# Exploring a nanobody's interface with a thioredoxin family protein

The surface that the nanobody covered was a patch of loops, edged by strand and helix, on a thioredoxin family protein from a Gemmatimonadota bacterium. It offered acidic and basic side chains, a glycine-rich stretch and a tryptophan at the chain's end. Every structure and outcome here was computed, and nothing was measured in the laboratory.

The target sequence: MKRAIELVYFEGCPHAIVARERVAEAMRSCGLQEEWTEWDLMDAKTPDWAKRFGSPTVLVDGEDVTGAGPGASAMACRADGAPSTSVIVKALVDW

The starting nanobody: QVQLVESGGALVQPGGSLRLSCAASGFTVSDYTMRWYRQAPGKEREWVAGMKARTGSTSYEDSVKGRFTISRDDARNTVYLQMNSLKPEDTAVYYCNVRVGGEYWGQGTQVTVSS

Co-folded model of the target and the binder:
């Protein structure tokens, strides 16, 4: 079963690389291929909906795995950093 | 503040149809997974259907597949549960549910299917 995994980030955010590593780790632990979409907030092609989020935001099926949601940290480097691998795993397996 | 308000529950005959509504405020329904649960008298609350954020991917409990449809109206910030081919065993209080940091429930709406 394919899950829609997306990473929203910008290069200047120190937490982005940590988030990328944790997404990969979570997908491996769930037996999923390590494939996801990345949205660079500084890229002109990035859709407007993604700019409602801060860096890094991990979305599973369109939902921020932390539950924080859009708006609060839009276009910013998030103070709460990268979500933990366990939080990402929970989002990948829960309904 | 996050609020969910269900409506549309009624008394119907077996084979009938109902549409339940869950009006949401304090968050945008397309940003979160929206869920319907139900609780029959003397039973534990059980998950019925879910709709994922943004893409709107849906999933259903086996006993309702093909009869119930979850849908969403983003302009009205409202989630629906269309219930067709209703059976007495569908009798329950139906709740909508969301996790916006914390978990939130509506007050519930009573559906009674009686022969």

We number each chain sequentially, without an antibody numbering scheme. Target residues are always labelled as such, and all others belong to the nanobody. Each candidate was made from the best design so far, the reference, and compared with it.

## 1. K52L and R54Y

We began in CDR2 with K52L and R54Y. K52 lay against the target's D61 and W95, near its like-charged R3. R54 formed a salt bridge with target E6 and rested on target W49 and G62.

As a result of these mutations, predicted affinity fell sharply, and no reliable pose emerged. Removing positive charge beside acidic residues may have been costly, though we could not separate the two changes.

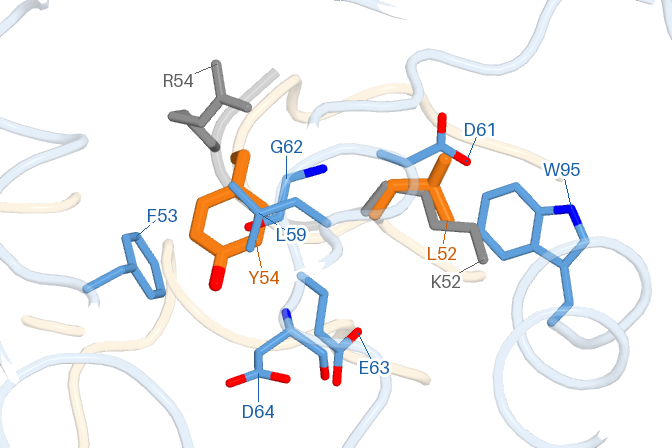
K52L and R54Y, laid onto the earlier pose near target D61, E63 and W95, with old side chains gray, new ones orange and target residues blue. These views use one predicted model apiece and draw its polar contacts as dashes; the text counts only contacts that most of the models share.

## 2. G101R

G101R put a long, charged side chain into CDR3, where glycine had only grazed target G67.

In this variant, predicted recognition of the target improved. R101 settled against target A68, while R35 lost touch with target W95. The arginine probably supplied packing that glycine could not, and this candidate became the reference.

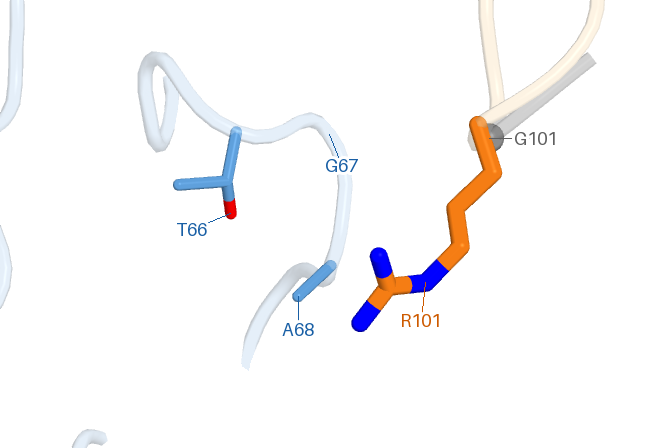
G101R beside target T66, G67 and A68.

## 3. Y32Q and G50K

Next came Y32Q in CDR1 and G50K in CDR2. Y32 leaned on target E63, and G50 just brushed target W95.

Per the model, the pair probably impaired recognition severely. The nanobody could not be placed with confidence. Losing the ring or crowding the tryptophan with lysine could each have been responsible.

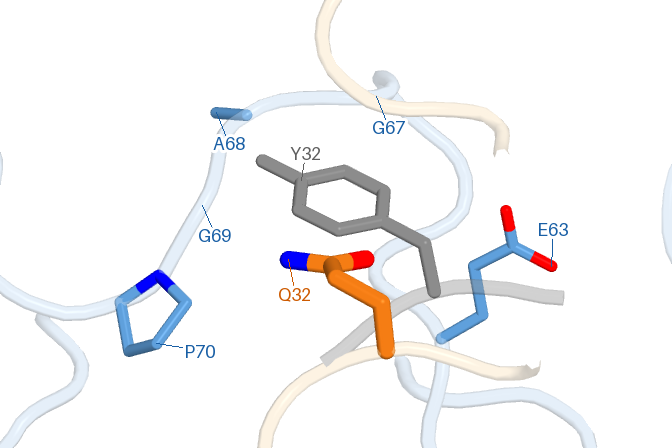
Y32Q near target E63 and G67 through P70.

## 4. T33S

T33S removed a methyl group in CDR1. T33 hydrogen-bonded to target E63 through backbone and side chain, and touched target W95.

For predicted binding, T33S was detrimental. Serine kept a hydrogen bond to target E63 but lost the backbone bond and the tryptophan contact. Y32 shifted from target E63 to G69, R54 left target G62, and R35 gained target E63 and W95. These mixed changes did not clearly explain the decline.

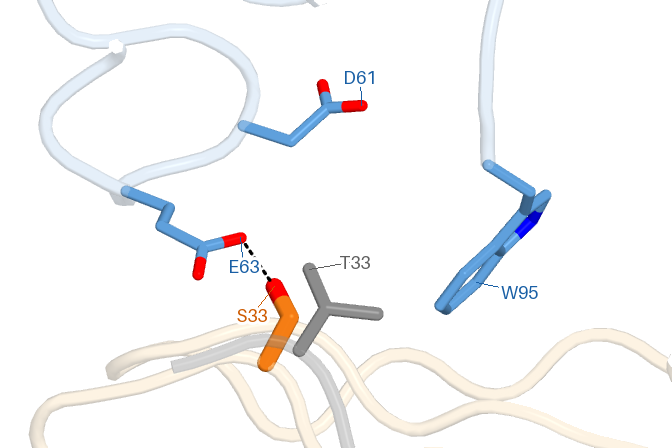
T33S with target D61, E63 and W95.

## 5. Y32F, A53P and S59Y

This candidate combined Y32F, A53P and S59Y. Y32 rested on target E63 and S59 on target W95. A53 lay over target G62 and E63, with a backbone hydrogen bond to target D61.

The predicted effect was strongly favorable. F32 now lay on target A68 and G69. P53 kept alanine's packing without the backbone bond. Y59 touched target M1 and W95 and hydrogen-bonded to the latter's backbone. R101 gained a backbone bond to target G67, while K52 left target W95 and R54 left target G62.

Broader aromatic packing and a stiffer CDR2 were plausible reasons, but no mutation could be credited alone. All three entered the reference.

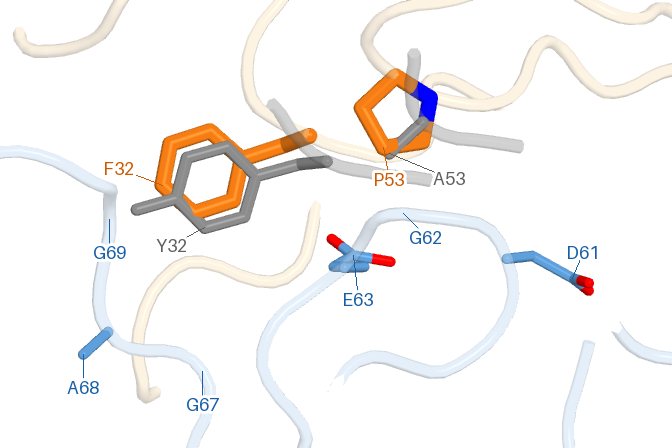
Y32F and A53P against target D61 through E63 and G67 through G69.

## 6. F32L and V100G

F32L replaced the ring lying on target A68 and G69, and V100G removed a CDR3 side chain that skimmed target G67.

With these mutations, expected affinity dropped steeply, leaving no dependable pose. Leucine may have covered the glycine-rich loop poorly, or the new glycine may have loosened CDR3.

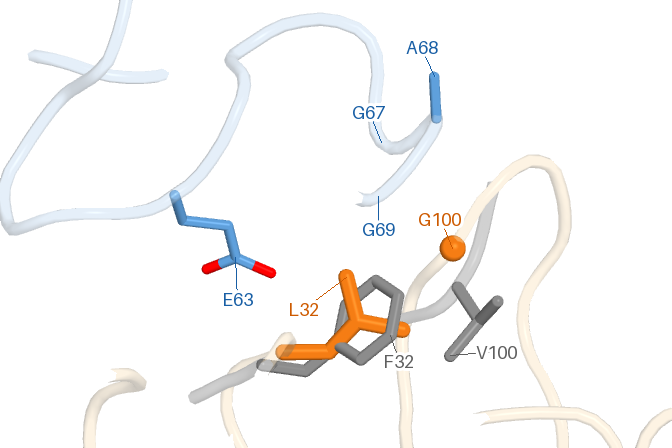
F32L and V100G near target E63, G67, A68 and G69.

## 7. T33P, R35T and R99S

Here the mutations were T33P, R35T and R99S. T33 hydrogen-bonded to target E63, and R35 to the backbone of target W95. R99, in CDR3, made only glancing contact with target E63 and D94.

In this variant, modelled recognition was far poorer, and the pose was uncertain. Proline cannot donate a backbone hydrogen bond, and two positive charges had vanished near acidic residues. Either might have mattered.

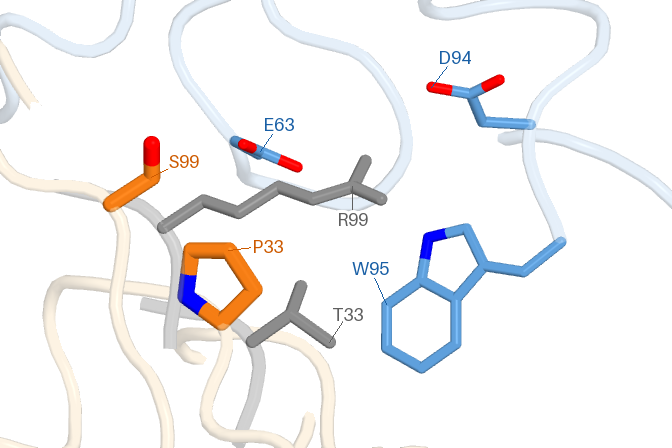
T33P and R99S near target E63, D94 and W95.

## 8. F32I and R99Y

F32I and R99Y changed the ring on target A68 and G69 and the arginine at the fringe of target E63 and D94.

Per the model, they probably damaged recognition badly. No convincing complex formed. Branched isoleucine might have been a poor substitute for a flat ring, but the tyrosine could also have interfered.

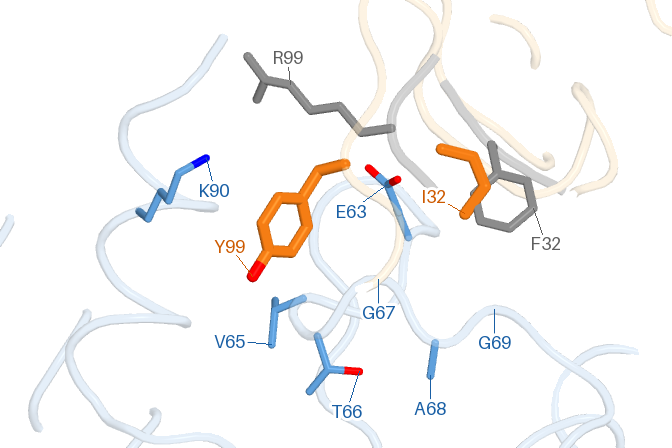
F32I and R99Y near target E63, V65 through G69, and K90.

## 9. K52R

K52R exchanged one positive side chain for another. In this reference, K52 lay against target D61 and formed a salt bridge with it, close to target R3.

For predicted binding, the exchange was neutral. Arginine reproduced those contacts, presumably because it carried the same charge, although R54 lost its bridge to target E6. We kept lysine.

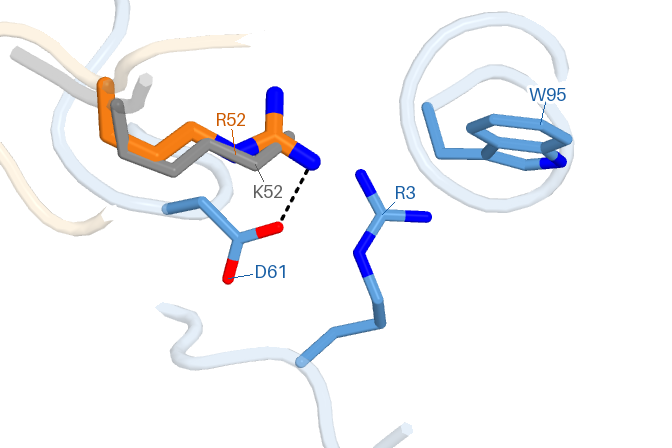
K52R among target R3, D61 and W95.

## 10. T33A

T33A removed the hydroxyl and methyl from the threonine that hydrogen-bonded to target E63.

The computed effect was about neutral. Alanine simply rested on target E63. R35 bridged to that glutamate and touched target W95, and R101 bridged to target D80. Meanwhile, R54's bridge and Y59's hydrogen bond disappeared, and K52 moved away from target R3. Gains perhaps offset losses, and T33's hydrogen bonds appeared dispensable. The reference stood.

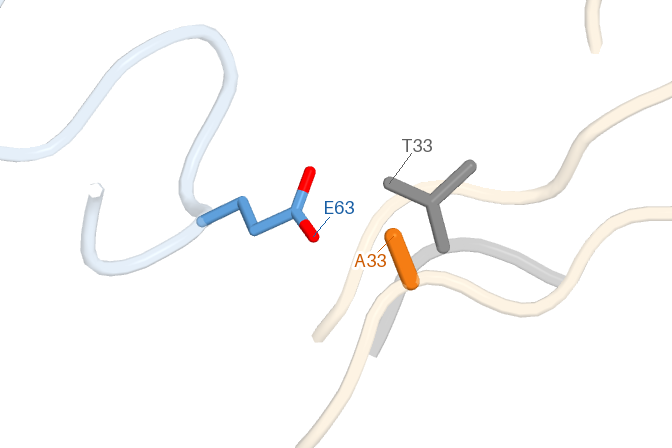
T33A next to target E63.

## 11. P53T

P53T replaced the CDR2 proline that sat on target G62 and E63.

As a result, predicted affinity decreased greatly. Yet threonine touched the same residues, and R35 and K52 gained contact with target W95, while Y59 lost its hydrogen bond. The contacts hardly explained so large a fall. A branched residue may have supported the loop's shape less well.

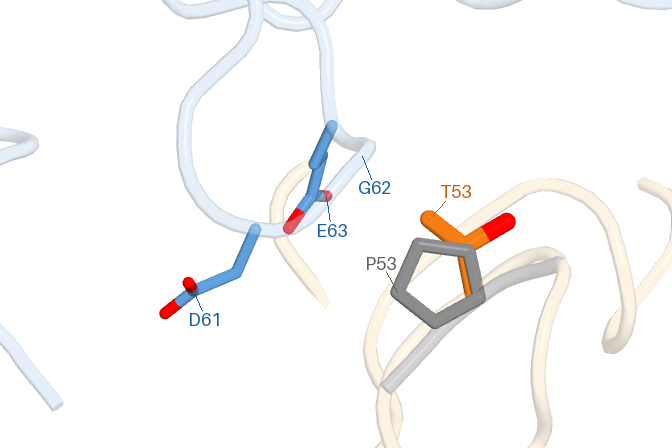
P53T over target D61, G62 and E63.

## 12. T33A and G50S

This candidate paired T33A with G50S. T33 hydrogen-bonded to target E63, whereas G50 had no consistent contact.

In this variant, computed recognition improved. S50 hydrogen-bonded to the backbone of target W95, as Y59 ceased to. A33 rested on target E63, which formed salt bridges with R35 and K52.

Because T33A alone had been neutral, the gain probably came from serine's small, well-placed hydroxyl, at least alongside alanine. Both mutations joined the reference.

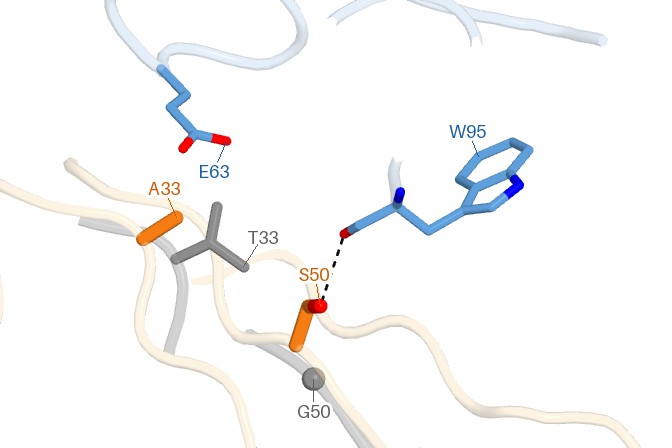
T33A and G50S with target E63 and W95.

## 13. R99I

R99I put a hydrophobic side chain in place of an arginine that now bridged to target D94, near the like-charged target K90.

Per the model, recognition probably stayed intact. Isoleucine only grazed target G67. Losing an attraction and a repulsion together may have evened out, and we retained R99.

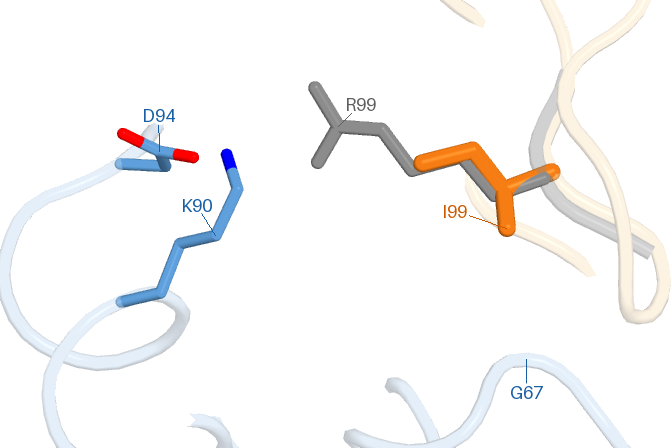
R99I near target G67, K90 and D94.

## 14. P53Y and R54W

P53Y and R54W brought aromatic rings into CDR2. P53 covered target G62 and E63, while R54 bridged to target E6 and leaned on target W49.

For predicted binding, the pair was highly detrimental. Y53 touched only target G62, and W54 kept target W49 but lost the bridge. K52 also lost its bridge to target E63, though R35 gained contact with target W95. Added bulk, lost charge or both probably upset the fit.

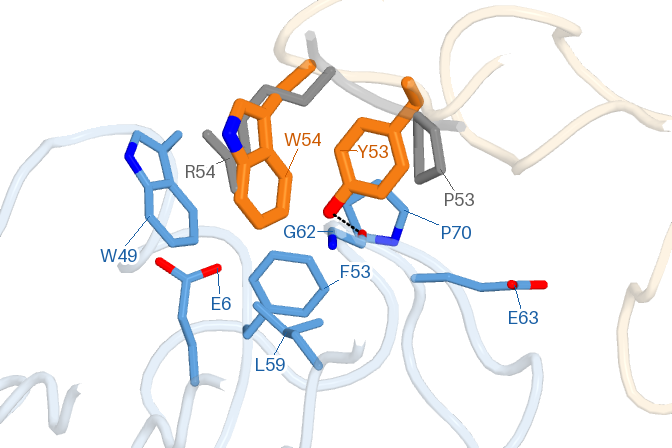
P53Y and R54W near target E6, W49, G62 and E63.

## 15. D31W, P53Y and R101Q

D31W, P53Y and R101Q spanned all three CDRs. D31 bridged to target R52 and touched target P70, and P53 covered target G62 and E63. R101 bonded backbone to backbone with target G67, lay on target A68 and bridged to target D80, near target R78.

The predicted effect was strongly unfavorable, with no trustworthy pose. Removing charged partners and replacing the proline offered several possible causes, none isolated.

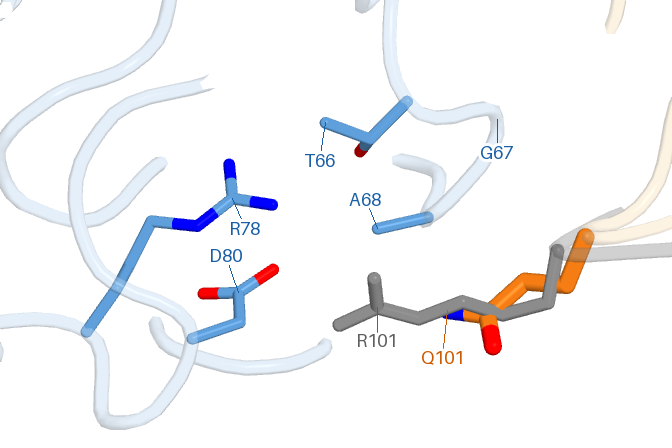
R101Q beside target T66 through A68, R78 and D80.

## 16. S50N

S50N enlarged the side chain that hydrogen-bonded to the backbone of target W95.

As a result, modelled affinity decreased. Asparagine touched the tryptophan but made no hydrogen bond. Its longer amide probably could not match the geometry of serine's hydroxyl.

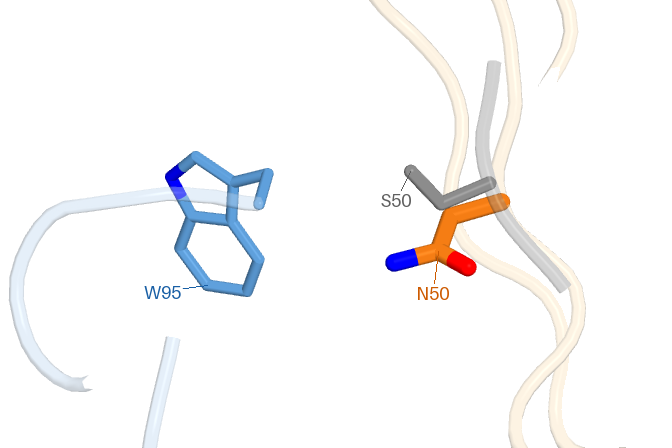
S50N against target W95.

## 17. P53A, R99Y and R101E

P53A, R99Y and R101E altered the proline over target G62 and E63 and the arginines that bridged to target D94 and D80, respectively.

In this variant, predicted recognition was much poorer, and no pose was credible. Glutamate may have been repelled by target D80, but the other mutations could have contributed.

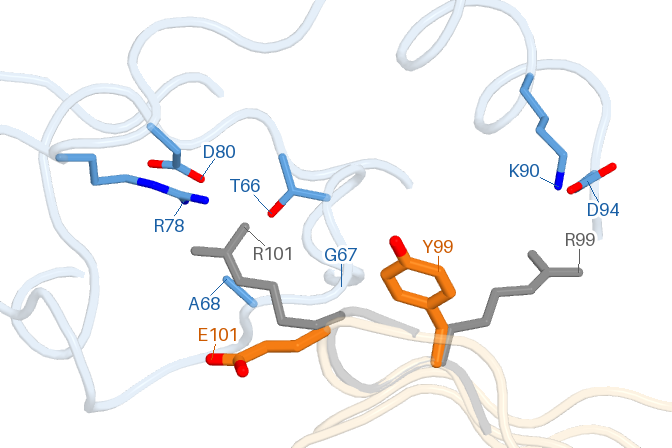
R99Y and R101E, laid onto the earlier pose near target A68, R78, D80, K90 and D94.

## 18. F32I and R99K

F32I and R99K changed the ring on target A68 and G69 and the arginine bridging to target D94.

Per the model, the pair probably impaired recognition greatly. K99 kept the bridge, but I32 merely skimmed target G67 and G69. R101 lost its packing on target A68, while Y59 gained a hydrogen bond to target D61. Since position 99 had tolerated even isoleucine, the missing ring was the likelier cause, although it was never tested alone.

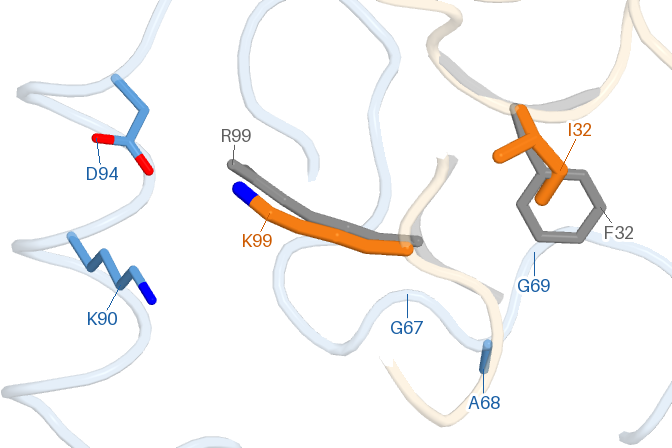
F32I and R99K near target G67 through G69, K90 and D94.

## What this target wanted

The best design was candidate 12, carrying Y32F, T33A, G50S, A53P, S59Y and G101R. Its pose was confident, and its predicted binding far exceeded that of the start.

Its sequence: QVQLVESGGALVQPGGSLRLSCAASGFTVSDFAMRWYRQAPGKEREWVASMKPRTGSTYYEDSVKGRFTISRDDARNTVYLQMNSLKPEDTAVYYCNVRVRGEYWGQGTQVTVSS

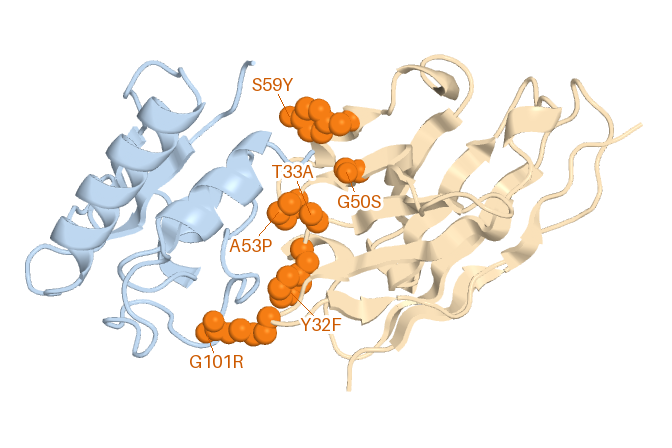
The whole final complex, with the target pale blue, the nanobody pale orange and side chains that differ from the start as orange spheres.

The predictions favored an aromatic ring at 32 over target A68 and G69, with arginine at 101 holding the same loop and reaching target D80. Around target D61 through E63, they favored proline at 53, alanine or threonine at 33, and positive charges at 35 and 52, where lysine and arginine served equally at the latter. Target W95 was met by a serine hydroxyl at 50, tyrosine at 59 and the framework's W47. D31 and R54 paired with target R52 and E6, though neither was mutated alone. Position 99 appeared more forgiving.

The predictions disfavored serine at 33, asparagine at 50 and threonine at 53. With less certainty, because these mutations came in groups, they also argued against nonaromatic residues at 32, bulky rings at 53 and 54, and stripping away the positive charges that faced the target's acidic residues.